Mutating a minibinder against a bacterial SMI1/KNR4 family protein

The binder covers a surface of this SMI1/KNR4 family protein where helices, strands and loops meet. Aspartates dot the loops, and nearby lie arginines, polar side chains and a few aromatic rings.

Target sequence: MKLLNAKELYDTFEYPESFQKVVELNLIDYDLWYLMSNEQVLTRIEGLKNRYPNRKLIPFARRDDSDDIACFEIGKADKVEIIHDFTGVGYEQRKEFETFWDWFKSAIDEMVEYNE

Starting sequence of the helical, 75-residue binder: MRPLSLAERLARRQALLRRFAEFVAGASLADAAIVRSGTPEERVAVGRRHLPPRLRERFVDVVYDYDRLEERARQ

In silico complex, binder last:
């Protein structure tokens, strides 16, 4: 999986080192959650800018059973925000994780629960 | 309530691709065939040609959902 150039997303954005490590190890698909392709990211980011104009969200993962996406946000380092997309402004954020690793562990826990 | 099986999740995505193909067929039968059986990249290009932005976002997700579920079904 090849990461997008940071300038194609936002001039000040860099992918967290933790996310880059997961991509490097080819840990892409966790059954429900999976890392979005570059085409998915590019297509969605334009919609997110329009729907939530006061935010600079970078989507990186989605799950195939809901409209939830996991996002980084400009200025928030590797914090992960779960966005239930296509909702009204102010109602989109469902929860957050202080670090990418916290989100990743949660995504793996969900995979394990679904396959037990 | 049990989680959906791989086959059920795959079938739902295939049905969505068929509905998108039917929509595209009104403009281009060749592009509709690409929606049904093309590579993910070919399908996305068709969506860019024929779908308004909001539907394009959902279509791209269906394309990649289907691709990853199909890959898993082959394994």
């Amino acid at each position: 999986m090849k990461l997008l150039n940071a300038k194609e997303l936002y001039d000040t954005f860099e992918y967290p080192e933790s996310f880059q490590k997961v991509v490097e190890l080819n840990l892409i698909d966790y059954d429900l959650w999976y890392l979005m392709s570059n085409e998915q990211v590019l297509t969605r980011i334009e919609g997110l800018k329009n729907r939530y104009p006061n935010r600079k969200l970078i989507p990186f993962a989605r799950r195939d059973d809901s409209d939830d996406i996991a996002c980084f946000e400009i200025g928030k380092a590797d914090k992960v925000e779960i966005i239930h997309d296509f909702t009204g402004v102010g109602y989109e954020q469902r929860k957050e994780f202080e670090t990418f690793w916290d989100w990743f562990k949660s995504a793996i826990d969900e995979m394990v629960e679904y396959n037990e | 309530m049990r989680p959906l099986s791989l086959a059920e999740r795959l079938a739902r995505r295939q049905a969505l691709l068929r509905r998108f193909a039917e929509f595209v067929a009104g403009a281009s039968l060749a592009d509709a065939a690409i929606v049904r059986s093309g590579t993910p990249e070919e399908r996305v290009a068709v969506g860019r040609r024929h779908l308004p932005p909001r539907l394009r976002e959902r279509f791209v997700d269906v394309v990649y959902d289907y691709d990853r579920l199909e890959e898993r079904a082959r394994q």

Every structure and every effect on binding described here is a computer model's best guess, and none has been measured. Each mutant is made from the current lead, the best design so far, and compared with it.

What does L6Q/R19A do to the binder's first helix, where neither L6 nor R19 has a steady contact with the target? The pair is predicted to be helpful, and this mutant becomes the current lead. Q6 hydrogen bonds to target D31, rests against target Y114 and makes a backbone hydrogen bond with it, while A19 stays out of contact. An amide suits an acidic neighbor better than leucine does, so Q6 is the likelier contributor, though neither mutation is tested alone.

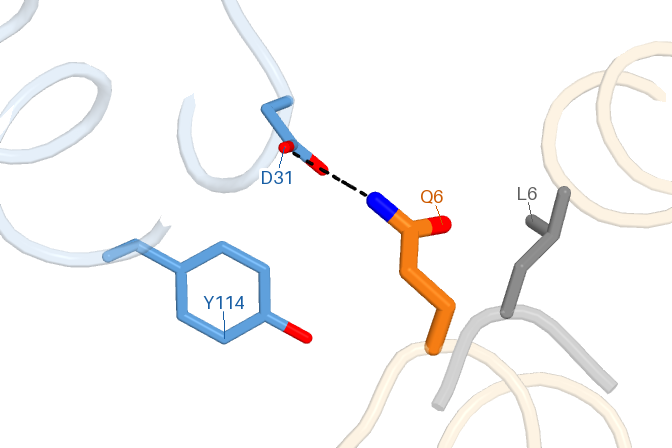
L6Q with target D31 and Y114, with the old side chain in gray, the new one in orange and target residues in blue. These views use one predicted model apiece and draw its polar contacts as dashes; only those that persist from model to model count as bonds in the text.

How does A33E fare in the second helix, where A33 makes no lasting contact with the target? It scores far below the current lead, and the model cannot place the binder with confidence. Interface contacts do not explain this; a larger, charged side chain may disturb the binder's own fold.

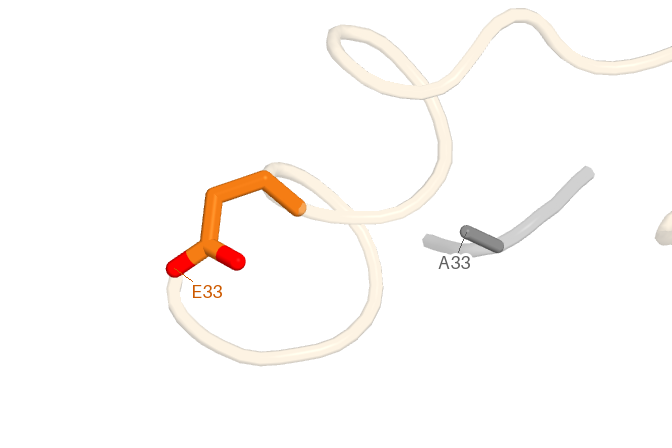
A33E laid onto the earlier design's pose, with no target residue near enough to draw.

What happens with Y64A in the fourth helix, where the binder's tyrosine lies against target S37 and Q40 and hydrogen bonds to E39? The mutation is predicted to be very harmful, and no reliable binding arrangement emerges. Alanine has neither a ring to cover this polar patch nor a hydroxyl to bond with it, which probably accounts for the loss.

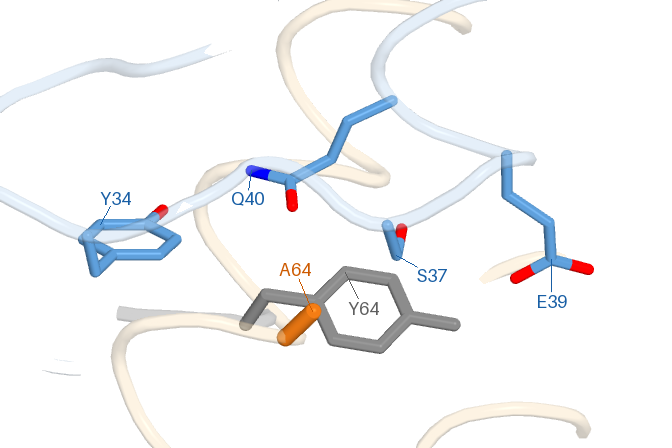
Y64A laid onto the earlier design's pose, with target Y34, S37, E39 and Q40.

What about P40V, at a proline in the binder's third helix that has no steady hold on the target? This mutant scores above the current lead and replaces it, carrying L6Q/R19A along. V40 makes no steady contact either, but binder Y64 gains a hydrogen bond to target S37. The benefit is presumably indirect, perhaps a small shift in how the helices sit once the rigid proline is gone.

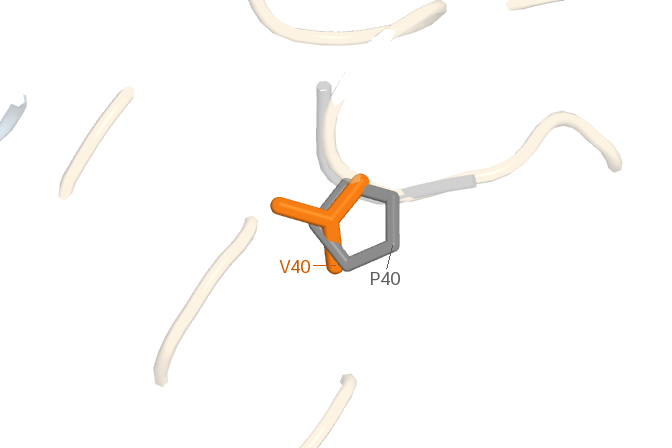
P40V, with no target residue close enough to be drawn.

Where does R9N/D61E lead? Binder R9 forms salt bridges with target D31 and D64 and hydrogen bonds to Y114 and the D31 backbone, while binder D61 pairs with target R44 and R62 and hydrogen bonds to Q40. The mutant scores far below the current lead, with no dependable placement. Asparagine gives up charge and reach, and glutamate may be too long for aspartate's niche, but either could be responsible.

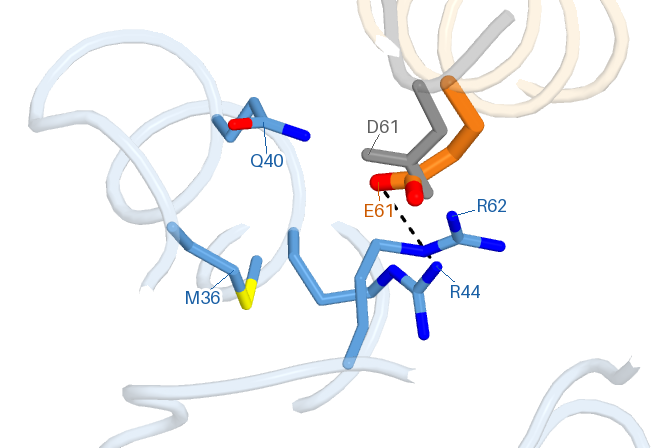
D61E with target M36, Q40, R44 and R62.

What is the effect of R72L, given that binder R72 forms salt bridges with target D29 and D31 and hydrogen bonds to the D31 backbone? It is predicted to be severely harmful, leaving the binder's position uncertain. Leucine can neither balance those charges nor donate a side-chain hydrogen bond, so this acidic loop seems to need a positive partner.

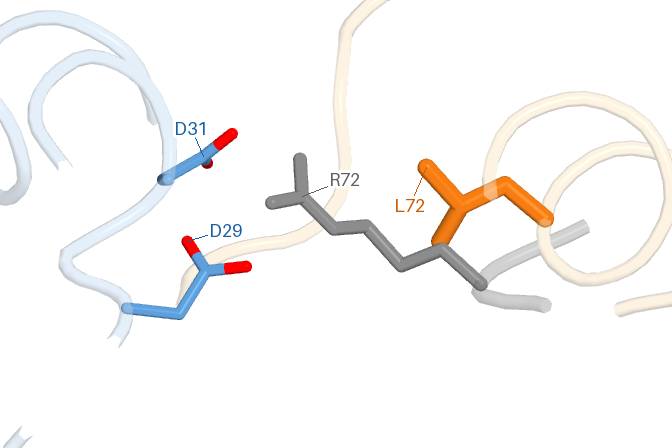
R72L laid onto the earlier design's pose, with target D29 and D31.

How do the mutations in Y64A/R68Y work together? Binder Y64 sits on target S37 and Q40, while binder R68 pairs with target D29 and D64, bonds to the D31 backbone and leans on Y34. The combination scores far below the current lead. A64 touches only Q40, Y68 touches only D29, and binder Q6 loses its hold on target Y114. Since Y64A is already very harmful alone in the predictions, the share of R68Y is unclear.

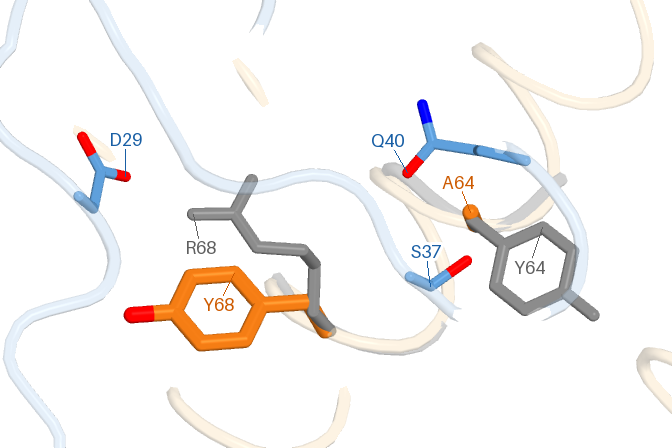
R68Y and Y64A with target D29, S37 and Q40, the old binder laid onto the new pose.

What comes of R68S, which swaps that same arginine, partner of target D29, D31, Y34 and D64, for a small polar residue? The mutation is predicted to be strongly harmful. S68 only grazes D29 and Y34, and although binder L69 and R72 pick up contacts with target D64, they do not compensate. Serine probably lacks both the length and the charge to span these loops.

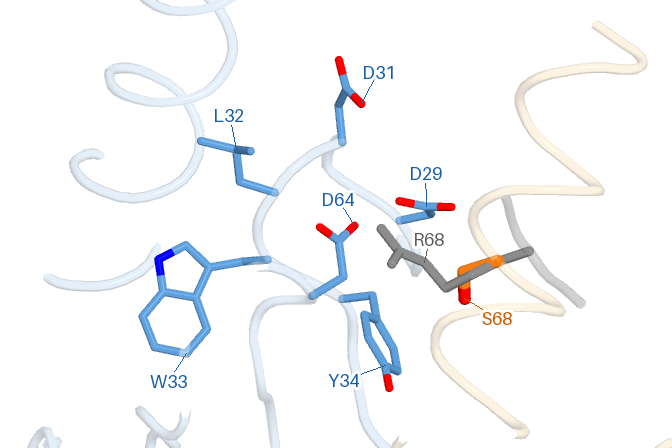
R68S with target D29, D31, L32, W33, Y34 and D64.

What does P3L change in the binder's opening loop, where P3 rests on target Y114? It is predicted to be harmless, scoring about level with the current lead, and is not carried forward. L3 rests on the same ring, which suggests that either nonpolar side chain can serve.

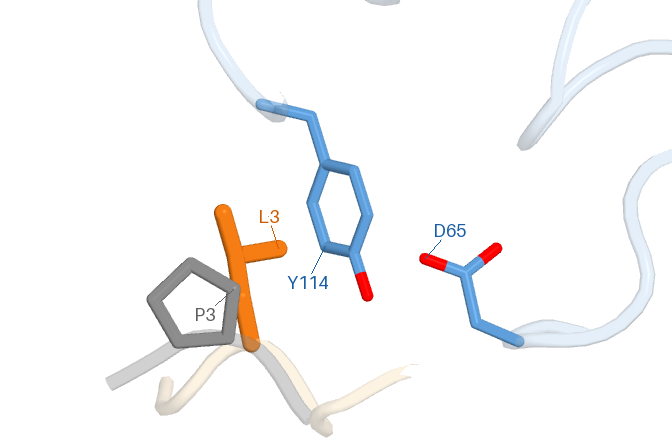
P3L with target D65 and Y114.

How does R68F compare, putting an aromatic ring where the binder's arginine pairs with target D29 and D64 and lies on Y34? It scores below the current lead, though by less than R68S. F68 nestles against target I28, D29 and Y34, and binder L69 and R72 again take up target D64. Bulk seems to recover some of the packing that serine gives up, without replacing arginine's salt bridges or its bond to the D31 backbone.

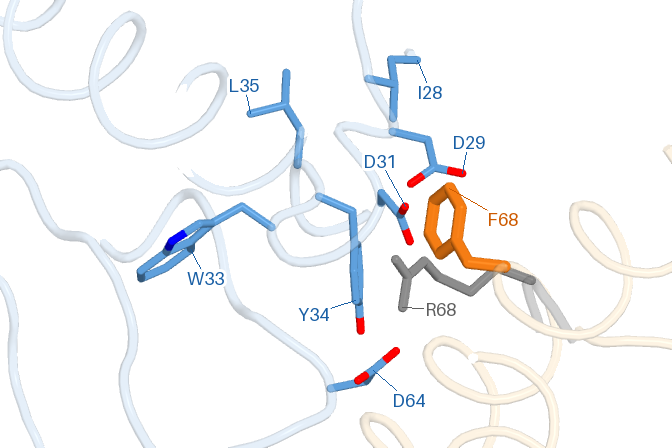
R68F with target I28, D29, D31, W33, Y34, L35 and D64.

What follows from R58L/Y64V? Binder R58 forms a salt bridge with target D67 and lies against F86, and binder Y64 covers target S37 and Q40. The pair is predicted to be very harmful, and the model settles on no convincing complex. Leucine cannot pair with D67, and valine, like alanine, lacks tyrosine's ring and hydroxyl. The change at position 64 could be enough, so the cost of R58L remains open.

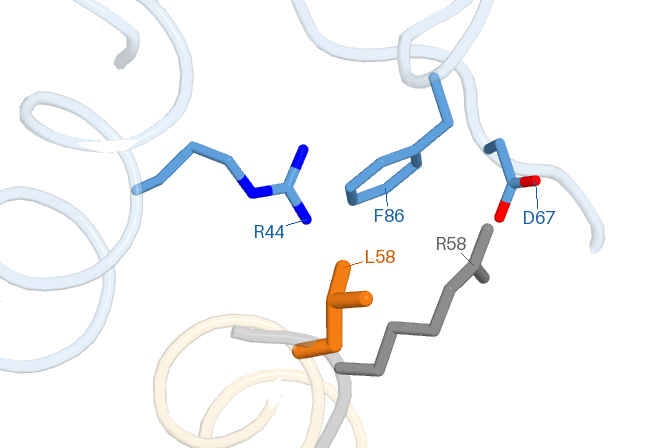
R58L laid onto the earlier design's pose, with target R44, D67 and F86.

What does L4F/E57D bring? Binder L4 makes a backbone hydrogen bond with target Y114, and binder E57 touches target T43 and pairs with R44 and R51, close to the like-charged D85. The mutant scores below the current lead. Both new residues keep their predecessors' contacts, so these do not explain the drop. Elsewhere, binder Q6 stops packing against target Y114 and binder D65 comes near the negative target D64, but neither shift can be traced to one mutation.

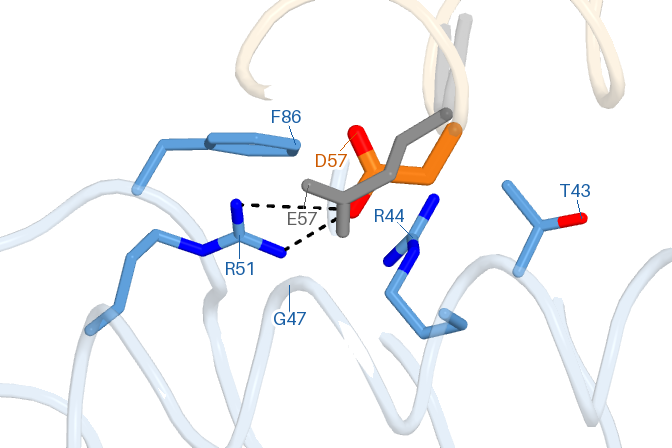
E57D with target T43, R44, G47, R51 and F86.

How does the first helix respond to Q6A/R9L, when binder Q6 and R9 both hydrogen bond to target D31 and Y114, and R9 also pairs with target D64? These mutations are predicted to be highly harmful together. A6 merely brushes Y114, and L9 lies against target D64 and D65 with no charge to offer them. Losing the polar network around D31 is a plausible cause, though the two effects cannot be separated.

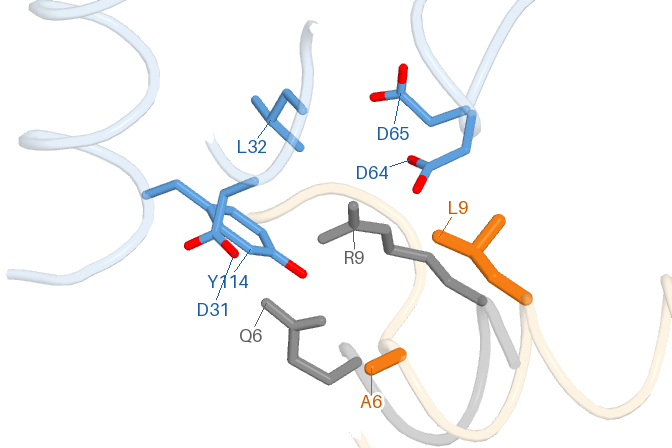
R9L and Q6A with target D31, L32, D64, D65 and Y114.

What is the result of R54E/Y64E, where binder R54 only skims target F86 and binder Y64 bonds to target S37 and lies on Q40? This mutant scores far below the current lead. The binder docks differently, with E54 against target W101 and E64 out of steady contact. Losing the tyrosine may again be the cause, and a glutamate near target E39 could add repulsion, but R54E is not tested separately.

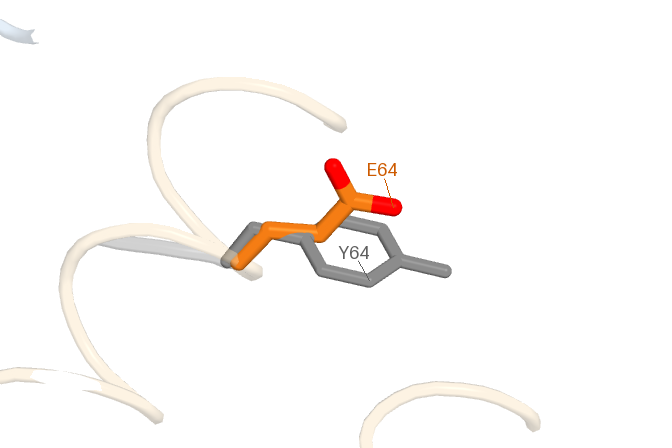
Y64E, with the old binder laid onto the new pose and no target residue near enough to draw.

What does D65Y do, given that binder D65 hydrogen bonds to target Y34, pairs with target R62 and touches target D64? It is predicted to be very harmful, with no trustworthy docking. Tyrosine removes the negative charge facing R62, a likely cause, and its ring may also crowd the site.

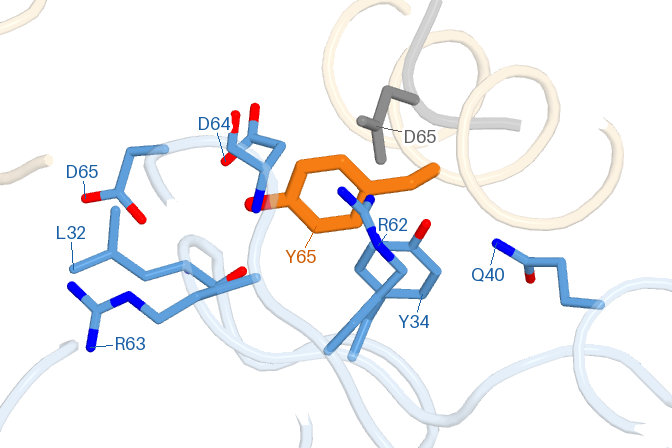
D65Y laid onto the earlier design's pose, with target L32, Y34, Q40, R62, R63, D64 and D65.

How does S5N/D61Y turn out, with binder S5 just brushing target Y114 and binder D61 engaging target Q40, R44 and R62? It scores far below the current lead, and its placement is unreliable. Replacing an acid between target arginines with a bulky neutral ring looks the likelier problem. That fits the result for R9N/D61E if both size and charge matter, but D61 is never changed alone.

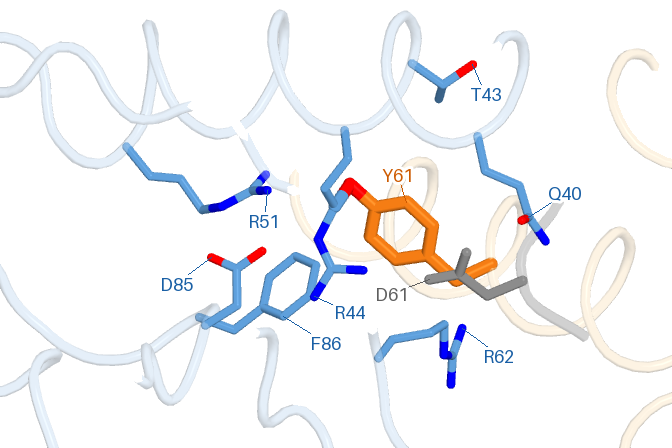
D61Y with target Q40, T43, R44, R51, R62, D85 and F86.

And what of D65A, which puts a small side chain where the binder's aspartate meets target Y34, R62 and D64? This too is predicted to be severely harmful, and the model cannot locate the binder with any certainty. Alanine should cause no crowding, so the two mutants at this position point to a need for the carboxylate itself.

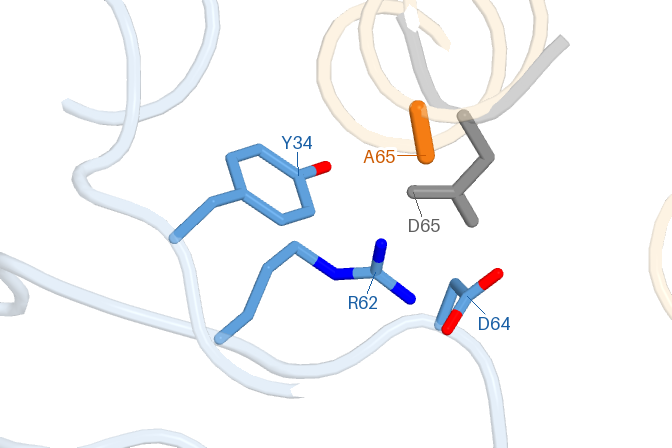
D65A laid onto the earlier design's pose, with target Y34, R62 and D64.

The best design overall is L6Q/R19A/P40V, which scores far above the starting binder and has a confidently predicted interface.

Final sequence: MRPLSQAERLARRQALLRAFAEFVAGASLADAAIVRSGTVEERVAVGRRHLPPRLRERFVDVVYDYDRLEERARQ

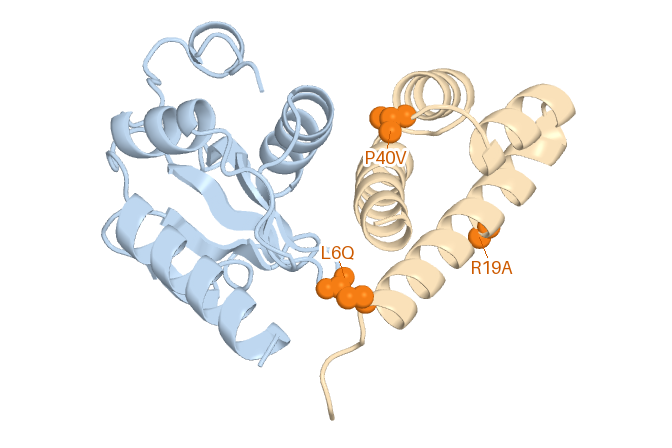
The final complex, with the target in pale blue, the binder in pale orange and the side chains that differ from the start as orange spheres.

The predictions favor a binder whose fourth helix matches this target charge for charge. Single mutations give the clearest support to binder R68 and R72 facing the acidic loop at target D29 and D31, binder D65 facing target Y34 and R62, and binder Y64 covering target S37 and Q40. Contacts and paired mutations also favor, less certainly, acids at binder 57 and 61 against the target's arginines, binder R58 by target D67, and binder Q6 and R9 by target D31 and Y114.

Binder position 3 accepts proline or leucine. Away from the interface, the predictions prefer valine to proline at binder 40 and alanine to glutamate at binder 33. Above all, they argue against shrinking the binder's Y64 or trading its salt-bridging side chains for neutral ones, whether small or bulky.